The target is an XRE family transcriptional regulator from Lactobacillales.

Target sequence: MSMGSILKSHRRRHGISQLQLADKLHISRQSISSWENDRAYPSLDNLIALSELYRISIDDLLKDNEELRDKIFRNQNRIKQYQKQLKHLDHELENGRLQEIT

Starting binder sequence: SSAEEQKDLLKLAKRVHRRLINYFNKSKASKKIKKIMKFLLSEISSFISEMESILKSIDNPEDPFLDIMESAISAMIALKKLLQ

Modelled complex:
Amino acid sequence: MSMGSILKSHRRRHGISQLQLADKLHISRQSISSWENDRAYPSLDNLIALSELYRISIDDLLKDNEELRDKIFRNQNRIKQYQKQLKHLDHELENGRLQEIT
Amino acid sequence: SSAEEQKDLLKLAKRVHRRLINYFNKSKASKKIKKIMKFLLSEISSFISEMESILKSIDNPEDPFLDIMESAISAMIALKKLLQ
């Protein structure tokens, strides 16, 4: 059973539309459609929000898909690393530290 | 929460882009360092464009987005080491 079909089943059981879910998560309806049709997967933050909304564990959402689980966690780490490097560079540019070195 | 984090990241990327342009224009850095800065400016600009597209509720394949971030991370690390 795919994650997309699991997500769709839980949304329908809760009686909410894709648009209503999109409003709750502050994302596009098209993103939810892409998840439910297995064209994309949610970020870790969105998985946590779905887990809380549907009262189902993240493990149950990702059951039997270790490659997807690893991809989602690796992607979240990549986003955090990008943000960290941007914050470091912003700090260096603001304080003129790069100018002092050069 | 996720939408707020994406908006905050976009604001940060735009500020870094603006500050890096100013630094690039005023800097006497070597040709090698300026080449890395030009590449990084291009990658941050691509990230900004992709993030703005996502925030307008357009479908976004995550793999190209992550490739842009990975390239920019590598360039930022290299730039930091060359300027130390």

Every structure and outcome described here is a computational prediction, not a measurement.

Statement: p.Leu12His in the binder would impair recognition of the target. True?

Result: True, predicted recognition is severely impaired. In the starting design, which serves as the parent, Leu12 of helix 1 rests against the target's Leu86, Lys87 and Asp90. With histidine there, the binder cannot be placed with confidence. A polar ring probably makes a poor substitute for leucine beside the target's leucine and the hydrocarbon stem of its lysine. The parent is kept.

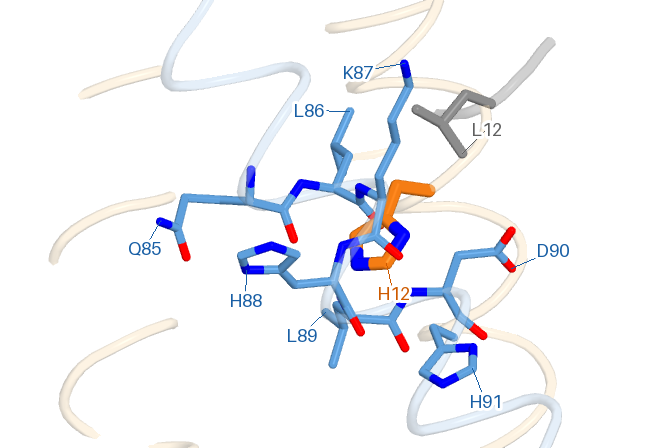
The p.Leu12His mutant laid onto the parent's pose near target Leu86, Lys87 and Asp90, with the old side chain gray, the new one orange and target residues blue. Dashes in these pictures mark polar contacts in a single prediction; the text goes by what most predictions agree on, which may be fewer bonds.

Does p.Glu50Gln strengthen the binder's predicted hold on the target?

Result: No, predicted binding stays about the same. Position 50, in helix 2, makes no consistent contact with the target as either glutamate or glutamine, which may be why removing its charge matters little. The mutation is not adopted.

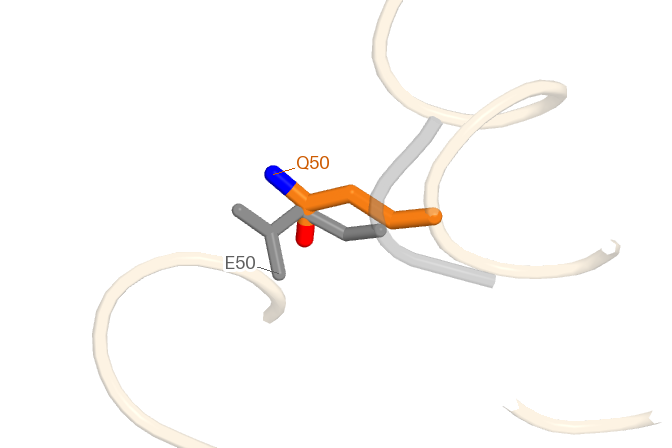
The site of p.Glu50Gln, with no target residue near enough to be drawn.

Do p.Leu66Met and p.Met76Ser together undermine what the parent already does well?

Result: Yes, they badly undermine predicted binding and are discarded. In the parent's helix 3, Leu66 touches target Asn75, while Met76 nestles among target Tyr82, Gln85, Leu86 and Leu89. The mutant has no reliable docked arrangement. A small, polar serine would plausibly leave that largely hydrophobic patch uncovered, but the change at position 66 may share the blame.

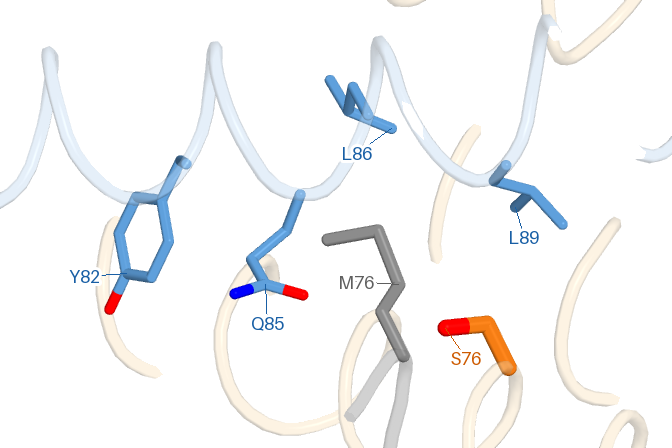
The site of p.Met76Ser, with target Tyr82, Gln85, Leu86 and Leu89.

Quick sanity check on p.Glu5Gln with p.Asp67Glu: gain, loss, or wash?

Result: A predicted wash. Glu5 in binder helix 1 lies near the similarly charged Asp45 of the target, which the neutral glutamine only grazes. Position 67 in helix 3 has no lasting contact in either form. Binder Asn60 now meets target Ala40 and Tyr41, and binder Leu83 meets target Ile101, yet there is no net benefit, so the parent stands.

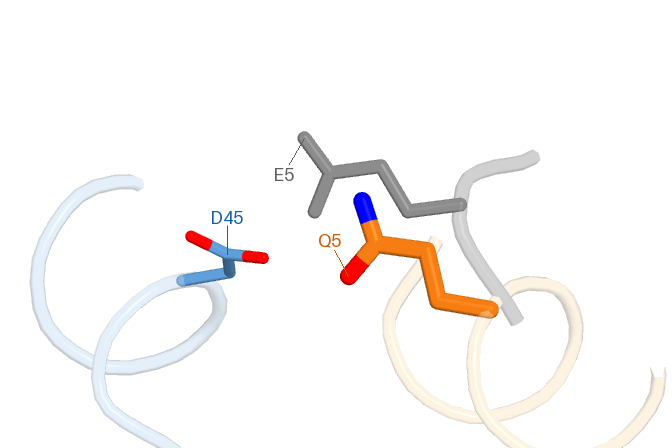
The site of p.Glu5Gln beside target Asp45.

Is p.Glu5Gln combined with p.His17Arg likely to be harmful to binding?

Result: Yes, the pair is predicted to be harmful and is dropped. Gln5 again just brushes target Asp45, and binder Arg19 gains a hydrogen bond to the backbone of target Asp90. Position 17, also in helix 1, engages the target neither before nor after. The previous mutant makes Arg17 the likelier cause, but the contacts do not explain the decline.

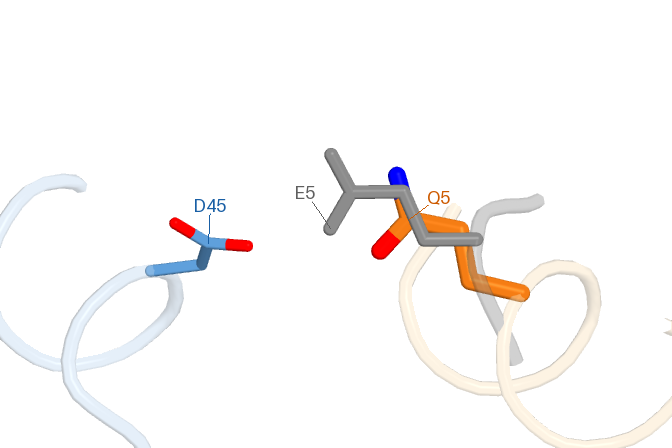
A close view of p.Glu5Gln and target Asp45.

Statement: p.Leu66Arg would impair recognition of the target. True?

Result: True, modelled recognition falls sharply, and Leu66 stays. This helix 3 leucine lies against target Asn75 in the parent, whereas the arginine mutant yields no trustworthy complex. A longer, positively charged side chain may be hard to accommodate where leucine fits, particularly with the target's Lys71 and Arg78 on neighboring helical turns.

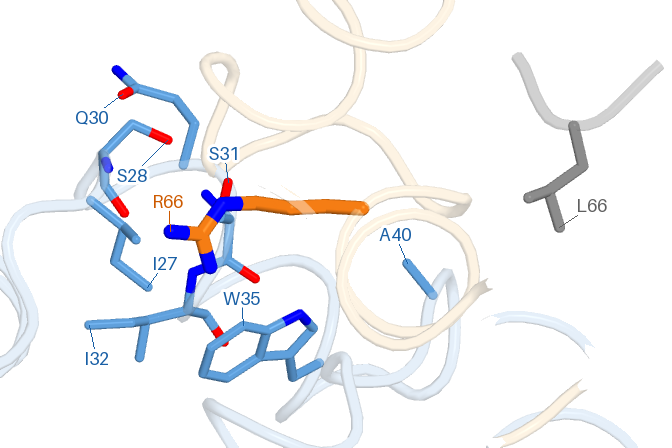
The p.Leu66Arg mutant laid onto the parent's pose, with target residues including Ile27, Ser28, Ser31 and Trp35.

Does p.Gln84Arg strengthen predicted binding to the target?

Result: No, computed binding is about level, and the parent is retained. Gln84, at the binder's C terminus, has no regular partner, and arginine only skims target Ile101. Binder Asn60 also picks up target Tyr41. Such light contacts seem to add little.

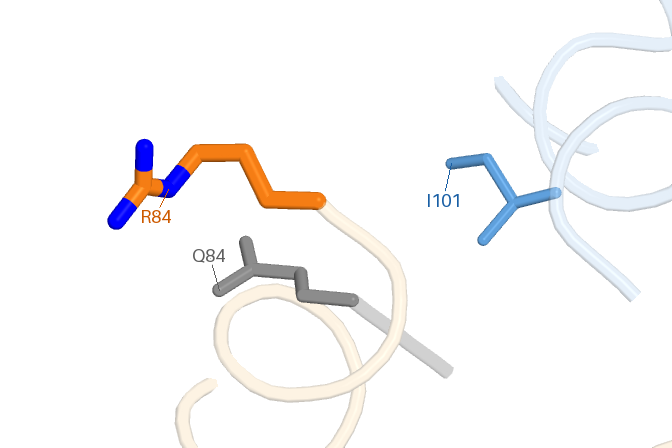
The site of p.Gln84Arg near target Ile101.

Do p.Phe47Lys and p.Pro64Lys undermine what the parent already does well?

Result: No, they build on it: predicted binding improves, and this mutant becomes the parent. Phe47 in helix 2 leans on target Tyr82, a contact that lysine gives up, while position 64 in helix 3 has no stable target contact as proline or lysine.

The binder also shifts on the target. The backbones of its Ser2 and Ala3 now hydrogen-bond to target Asp45, and its Glu5 leaves that like charge to lie against target Ile79. Binder Met69 loses target Ile79, and binder Ala72 loses target Tyr82. The gain may come from this new seating, since the exposed backbone amides at the start of a helix suit an aspartate well. Neither mutation can be credited alone.

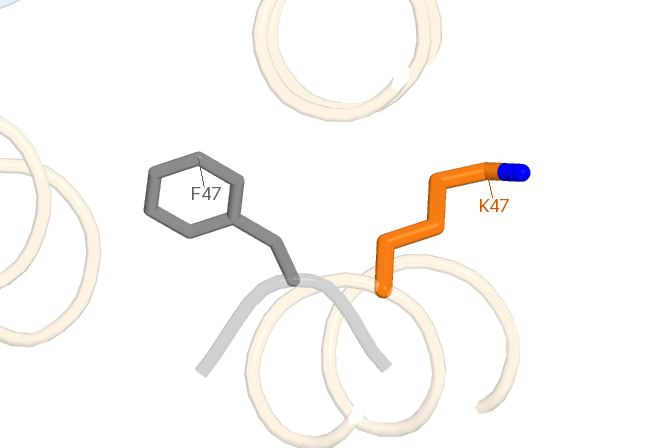
The site of p.Phe47Lys, with the old binder laid onto the new pose and no target residue close enough to be drawn.

Quick sanity check on p.Arg19Gln: gain, loss, or wash?

Result: A wash in the predictions, so Arg19 remains. This helix 1 arginine lies along target Asp90, Leu93 and Glu94 and forms a salt bridge with Asp90. Glutamine keeps the Leu93 contact and hydrogen-bonds to Glu94. Binder Arg15 gains a salt bridge to that same glutamate, while binder Leu83 loses target Leu98. The new polar contacts plausibly make up for the lost ones.

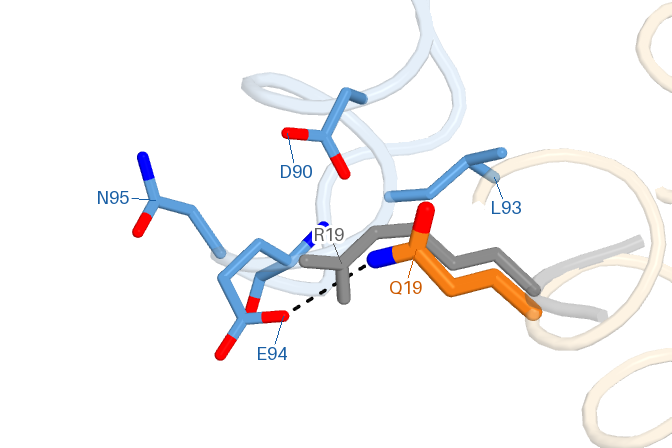
The site of p.Arg19Gln, with target Asp90, Leu93, Glu94 and Asn95.

Is the combination of p.Lys28Leu, p.Asp67Pro and p.Ile73Ala likely to be harmful to binding?

Result: No, it is predicted to be neutral, and the parent is unchanged. Loop position 28 has no settled target contact either way. In helix 3, proline forfeits Asp67's salt bridge to target Arg78, and alanine reduces Ile73's packing against target Tyr82, Gln85 and Leu86 to a faint touch on the last two. Other contacts rearrange: binder Glu5 gains a hydrogen bond to target Gln76, for example, as binder Ala3 loses its bond to target Asp45. Such trades may mask the cost of individual mutations.

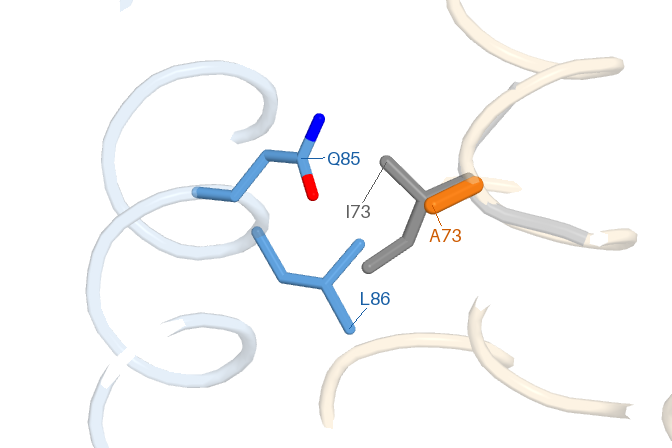
The site of p.Ile73Ala near target Gln85 and Leu86, with the old binder laid onto the new pose.

Statement: p.Asp67Glu on its own would impair recognition of the target. True?

Result: Not true; recognition is predicted to improve, and Glu67 joins the parent. Asp67 in helix 3 forms a salt bridge with target Arg78, whereas the longer glutamate hardly meets it. Binder Leu66 also loses a backbone hydrogen bond to that arginine, and binder Glu70 a salt bridge. These losses do not explain the gain. Glutamate favors helices more than aspartate does, but any such benefit seems to depend on context, since the same mutation brings no gain alongside p.Glu5Gln in the starting design.

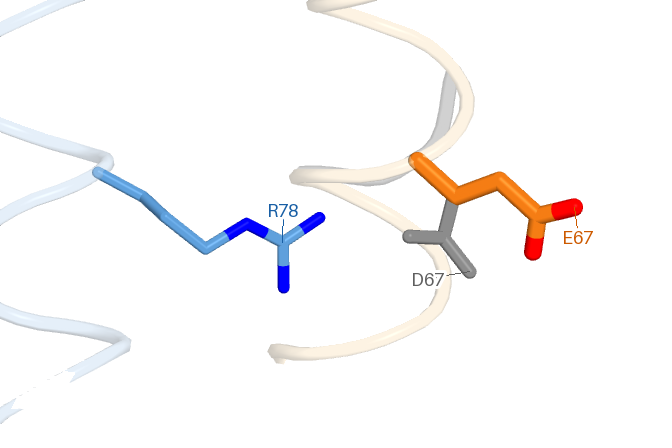
The site of p.Asp67Glu beside target Arg78.

Do p.Ile58Thr, p.Leu83Asp and p.Gln84Arg together strengthen predicted binding?

Result: No, modelled binding gets much weaker, and none is kept. Loop residue 58 still touches target Ile27 as threonine. At the binder's C-terminal end, Gln84's packing and Leu83's glancing contact with target Leu98 both disappear. Binder Asp59 loses its hydrogen bond to the backbone of target Ser28, and binder Glu62 and Lys80 lose target Ser43 and Leu98, respectively. Added polarity near hydrophobic target residues may loosen both regions, though the individual effects cannot be separated.

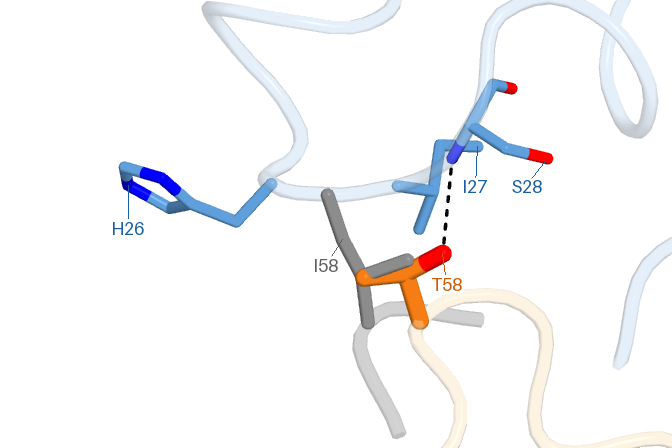
The site of p.Ile58Thr, with target His26, Ile27 and Ser28.

Does p.Glu70Phe undermine what the parent already does well?

Result: Yes, it undermines predicted binding, so Glu70 stays. This helix 3 glutamate both lies against target Tyr82 and hydrogen-bonds to it. Phenylalanine preserves the packing but cannot make the bond. Binder Glu62 also parts from target Ser43, and binder Lys80 from target Leu93. An aromatic ring apparently does not replace what the carboxylate offers here.

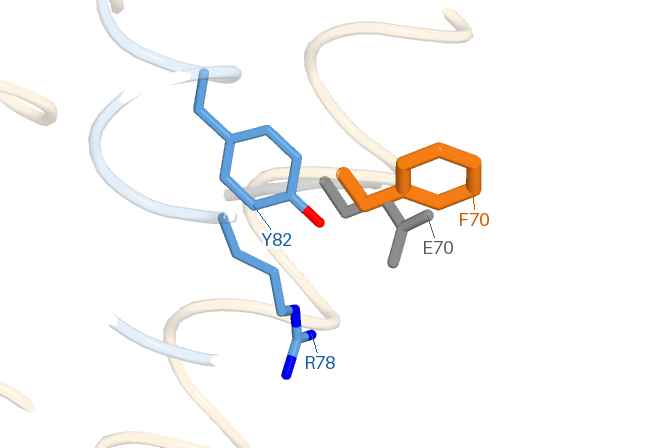
The site of p.Glu70Phe, with target Arg78 and Tyr82.

Quick sanity check on p.Ser2Val, p.Glu62Asp and p.Glu70Gln: gain, loss, or wash?

Result: A predicted loss, and the parent stands. At the start of helix 1, Val2 keeps the backbone hydrogen bond to target Asp45 and adds packing against target Leu44 and Asp45. In helix 3, Glu62 touches target Ser43 and hydrogen-bonds to target Asn75, but the shorter aspartate scarcely reaches either. Gln70 stays against target Tyr82 without the hydrogen bond. The missing polar contacts may outweigh valine's extra packing.

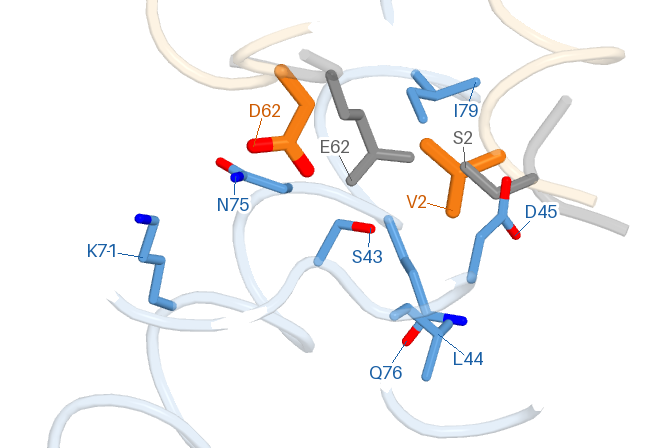
The sites of p.Ser2Val and p.Glu62Asp, with target residues including Ser43, Leu44, Asp45 and Asn75.

Is p.Arg15Lys with p.Lys80Tyr likely to be harmful to binding?

Result: Yes, it is predicted to be very harmful and is set aside. In helix 1, Lys15 preserves arginine's salt bridge to target Asp90. In helix 3, Tyr80 still meets target Leu89, Glu92 and Leu93, but loses Leu98 and replaces the salt bridge to Glu92 with a hydrogen bond. Binder Tyr23, Glu62 and Met76 also shed contacts, although binder Arg19 gains a salt bridge to target Glu94. Losing the charge at position 80 is a plausible cause, but this pair does not isolate it.

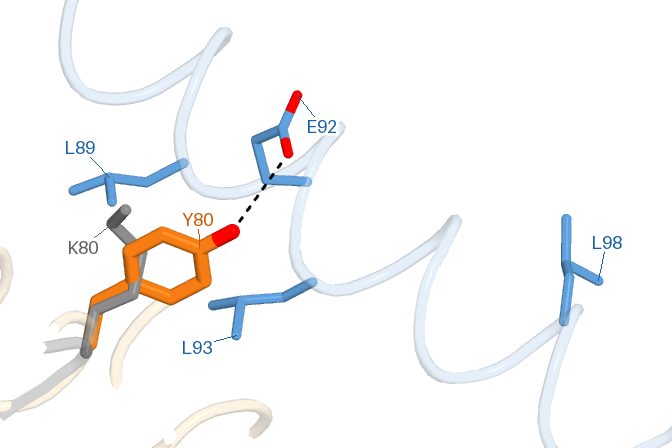
The site of p.Lys80Tyr, with target Leu89, Glu92, Leu93 and Leu98.

Statement: p.Arg18Ser, p.Met37Arg and p.Ile58Leu together would impair recognition of the target. True?

Result: Not true; predicted recognition improves, and all three pass into the parent. Positions 18 in helix 1 and 37 in helix 2 have no persistent target contact before or after. In the loop, Leu58 keeps isoleucine's contact with target Ile27 and extends to Ser28. Binder Val16 gains target Leu86, while binder Lys80 and Gln84 let go of target Leu98. Leucine's shape may suit the target loop better, though the other mutations could contribute indirectly.

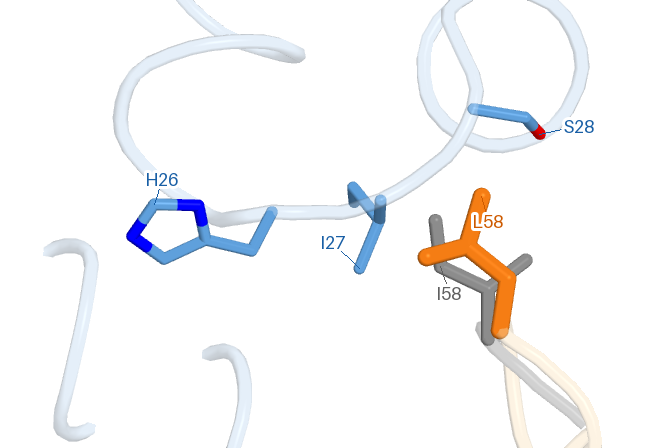
The site of p.Ile58Leu, with target His26, Ile27 and Ser28.

Do p.Arg19Asp and p.Tyr23His strengthen predicted binding to the target?

Result: No, computed binding gets weaker, and both helix 1 mutations are dropped. In this parent, Arg19 forms salt bridges with target Asp90 and Glu94. Aspartate loses them and puts a negative charge near Asp90, though it still touches target Leu93. His23 retains tyrosine's contact with Leu93, adds a hydrogen bond to its backbone and reaches target Arg97. Since neutral glutamine is tolerated at position 19 in an earlier parent, repulsion seems a likelier cause than the loss of arginine alone, but His23 may also play a part.

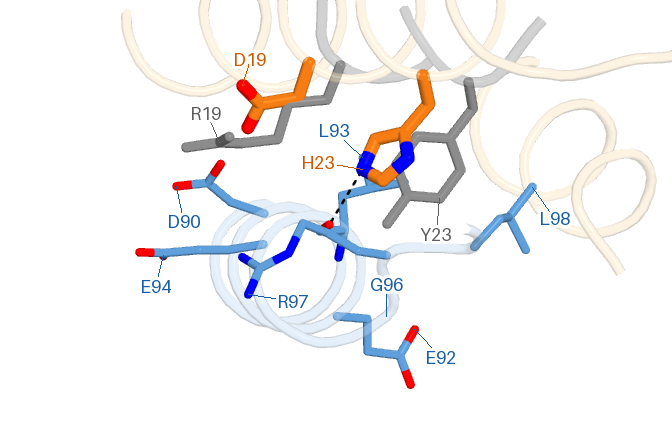
The sites of p.Arg19Asp and p.Tyr23His, with target residues including Asp90, Leu93, Glu94 and Arg97.

Does p.Glu5Gln on its own undermine what the parent already does well?

Result: No, it keeps pace in predicted binding, though it is not adopted. Both side chains reach from helix 1 to target Ile79, and glutamine adds a hydrogen bond to target Gln76. The charge here seems unimportant, and a new hydrogen bond may bring little if it merely replaces one with water.

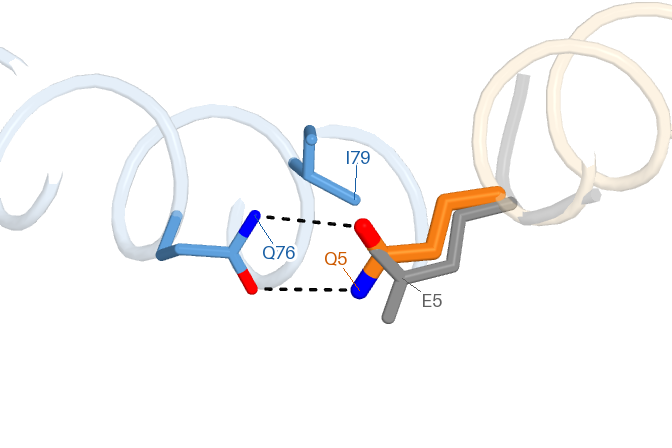
The site of p.Glu5Gln, with target Gln76 and Ile79.

Quick sanity check on p.Ser1Asn, p.Ala3Gln and p.Lys80Ala: gain, loss, or wash?

Result: A large predicted loss, so the parent is kept. The binder's first residue only grazes target Asp45 in either form, but Gln3 in helix 1 loses its backbone hydrogen bond to that aspartate, and binder Ser2 loses a bond to it too. In helix 3, Ala80 gives up lysine's packing on target Leu89 and salt bridge to target Glu92, touching Ile101 instead. Binder Glu62 loses target Ser43, while binder Gln84 gains target Leu98 and Gln99. Weakened anchors near both ends of the binder could account for the drop.

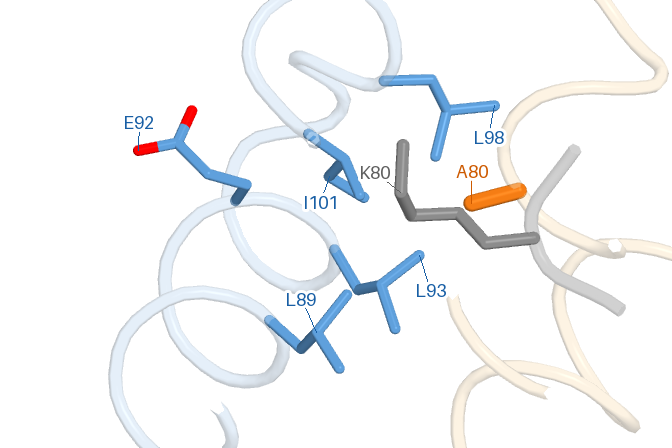
The site of p.Lys80Ala, with target Leu89, Glu92, Leu93, Leu98 and Ile101.

The best design overall carries p.Arg18Ser, p.Met37Arg, p.Phe47Lys, p.Ile58Leu, p.Pro64Lys and p.Asp67Glu. It is predicted to bind far better than the starting design, and its interface is modelled with confidence.

Final binder sequence: SSAEEQKDLLKLAKRVHSRLINYFNKSKASKKIKKIRKFLLSEISSKISEMESILKSLDNPEDKFLEIMESAISAMIALKKLLQ

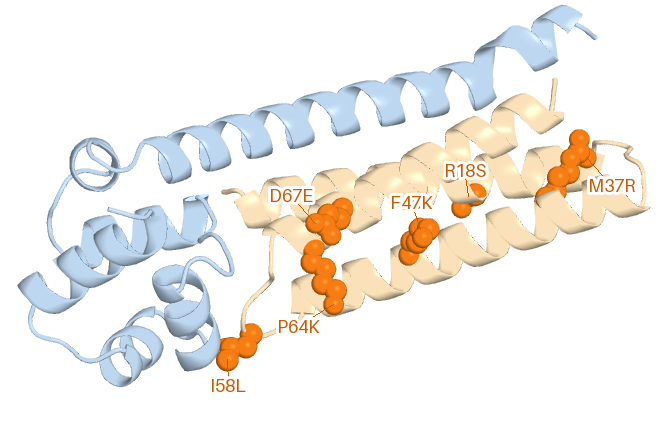
The whole final complex, with the target pale blue, the binder pale orange and the side chains that differ from the start as orange spheres.

What, then, does this target want from a binder?

The predictions favor hydrophobic coverage of the target helix that bears Ile79, Tyr82, Leu86, Leu89 and Leu93. The binder supplies it with Leu9, Leu12, Ala13, Val16, Leu20 and Tyr23 from helix 1, and Leu66, Met69, Ile73, Met76 and Ile77 from helix 3. The evidence is clearest for the leucines at positions 12 and 66, whereas position 73 tolerates alanine in one combination. An aliphatic residue at binder position 58 covers target Ile27.

Around this core, the favored design sets the positive Arg15, Arg19 and Lys80 against the target's acidic patch of Asp90, Glu92 and Glu94. Its acidic Asp59 bonds to target Ser28 and Ser31, its Glu62 and Asp63 bond to target Asn75, and Asp63 also pairs with target Lys71. The start of helix 1 offers backbone hydrogen bonds to target Asp45, and glutamate is the best of the residues tried at binder position 70, beside target Tyr82.

In the binder, the predictions argue against histidine at 12, arginine at 66 and phenylalanine at 70. Less certainly, because the mutations come in groups, they disfavor serine at 76, a negative charge at 19, a shorter side chain at 62, added polarity at 58 and 83, and replacing Ala3 or Lys80. They do not reward extra contacts as such: each improvement gives up some contacts, which suggests that the fit of the whole binder matters more than any one added bond.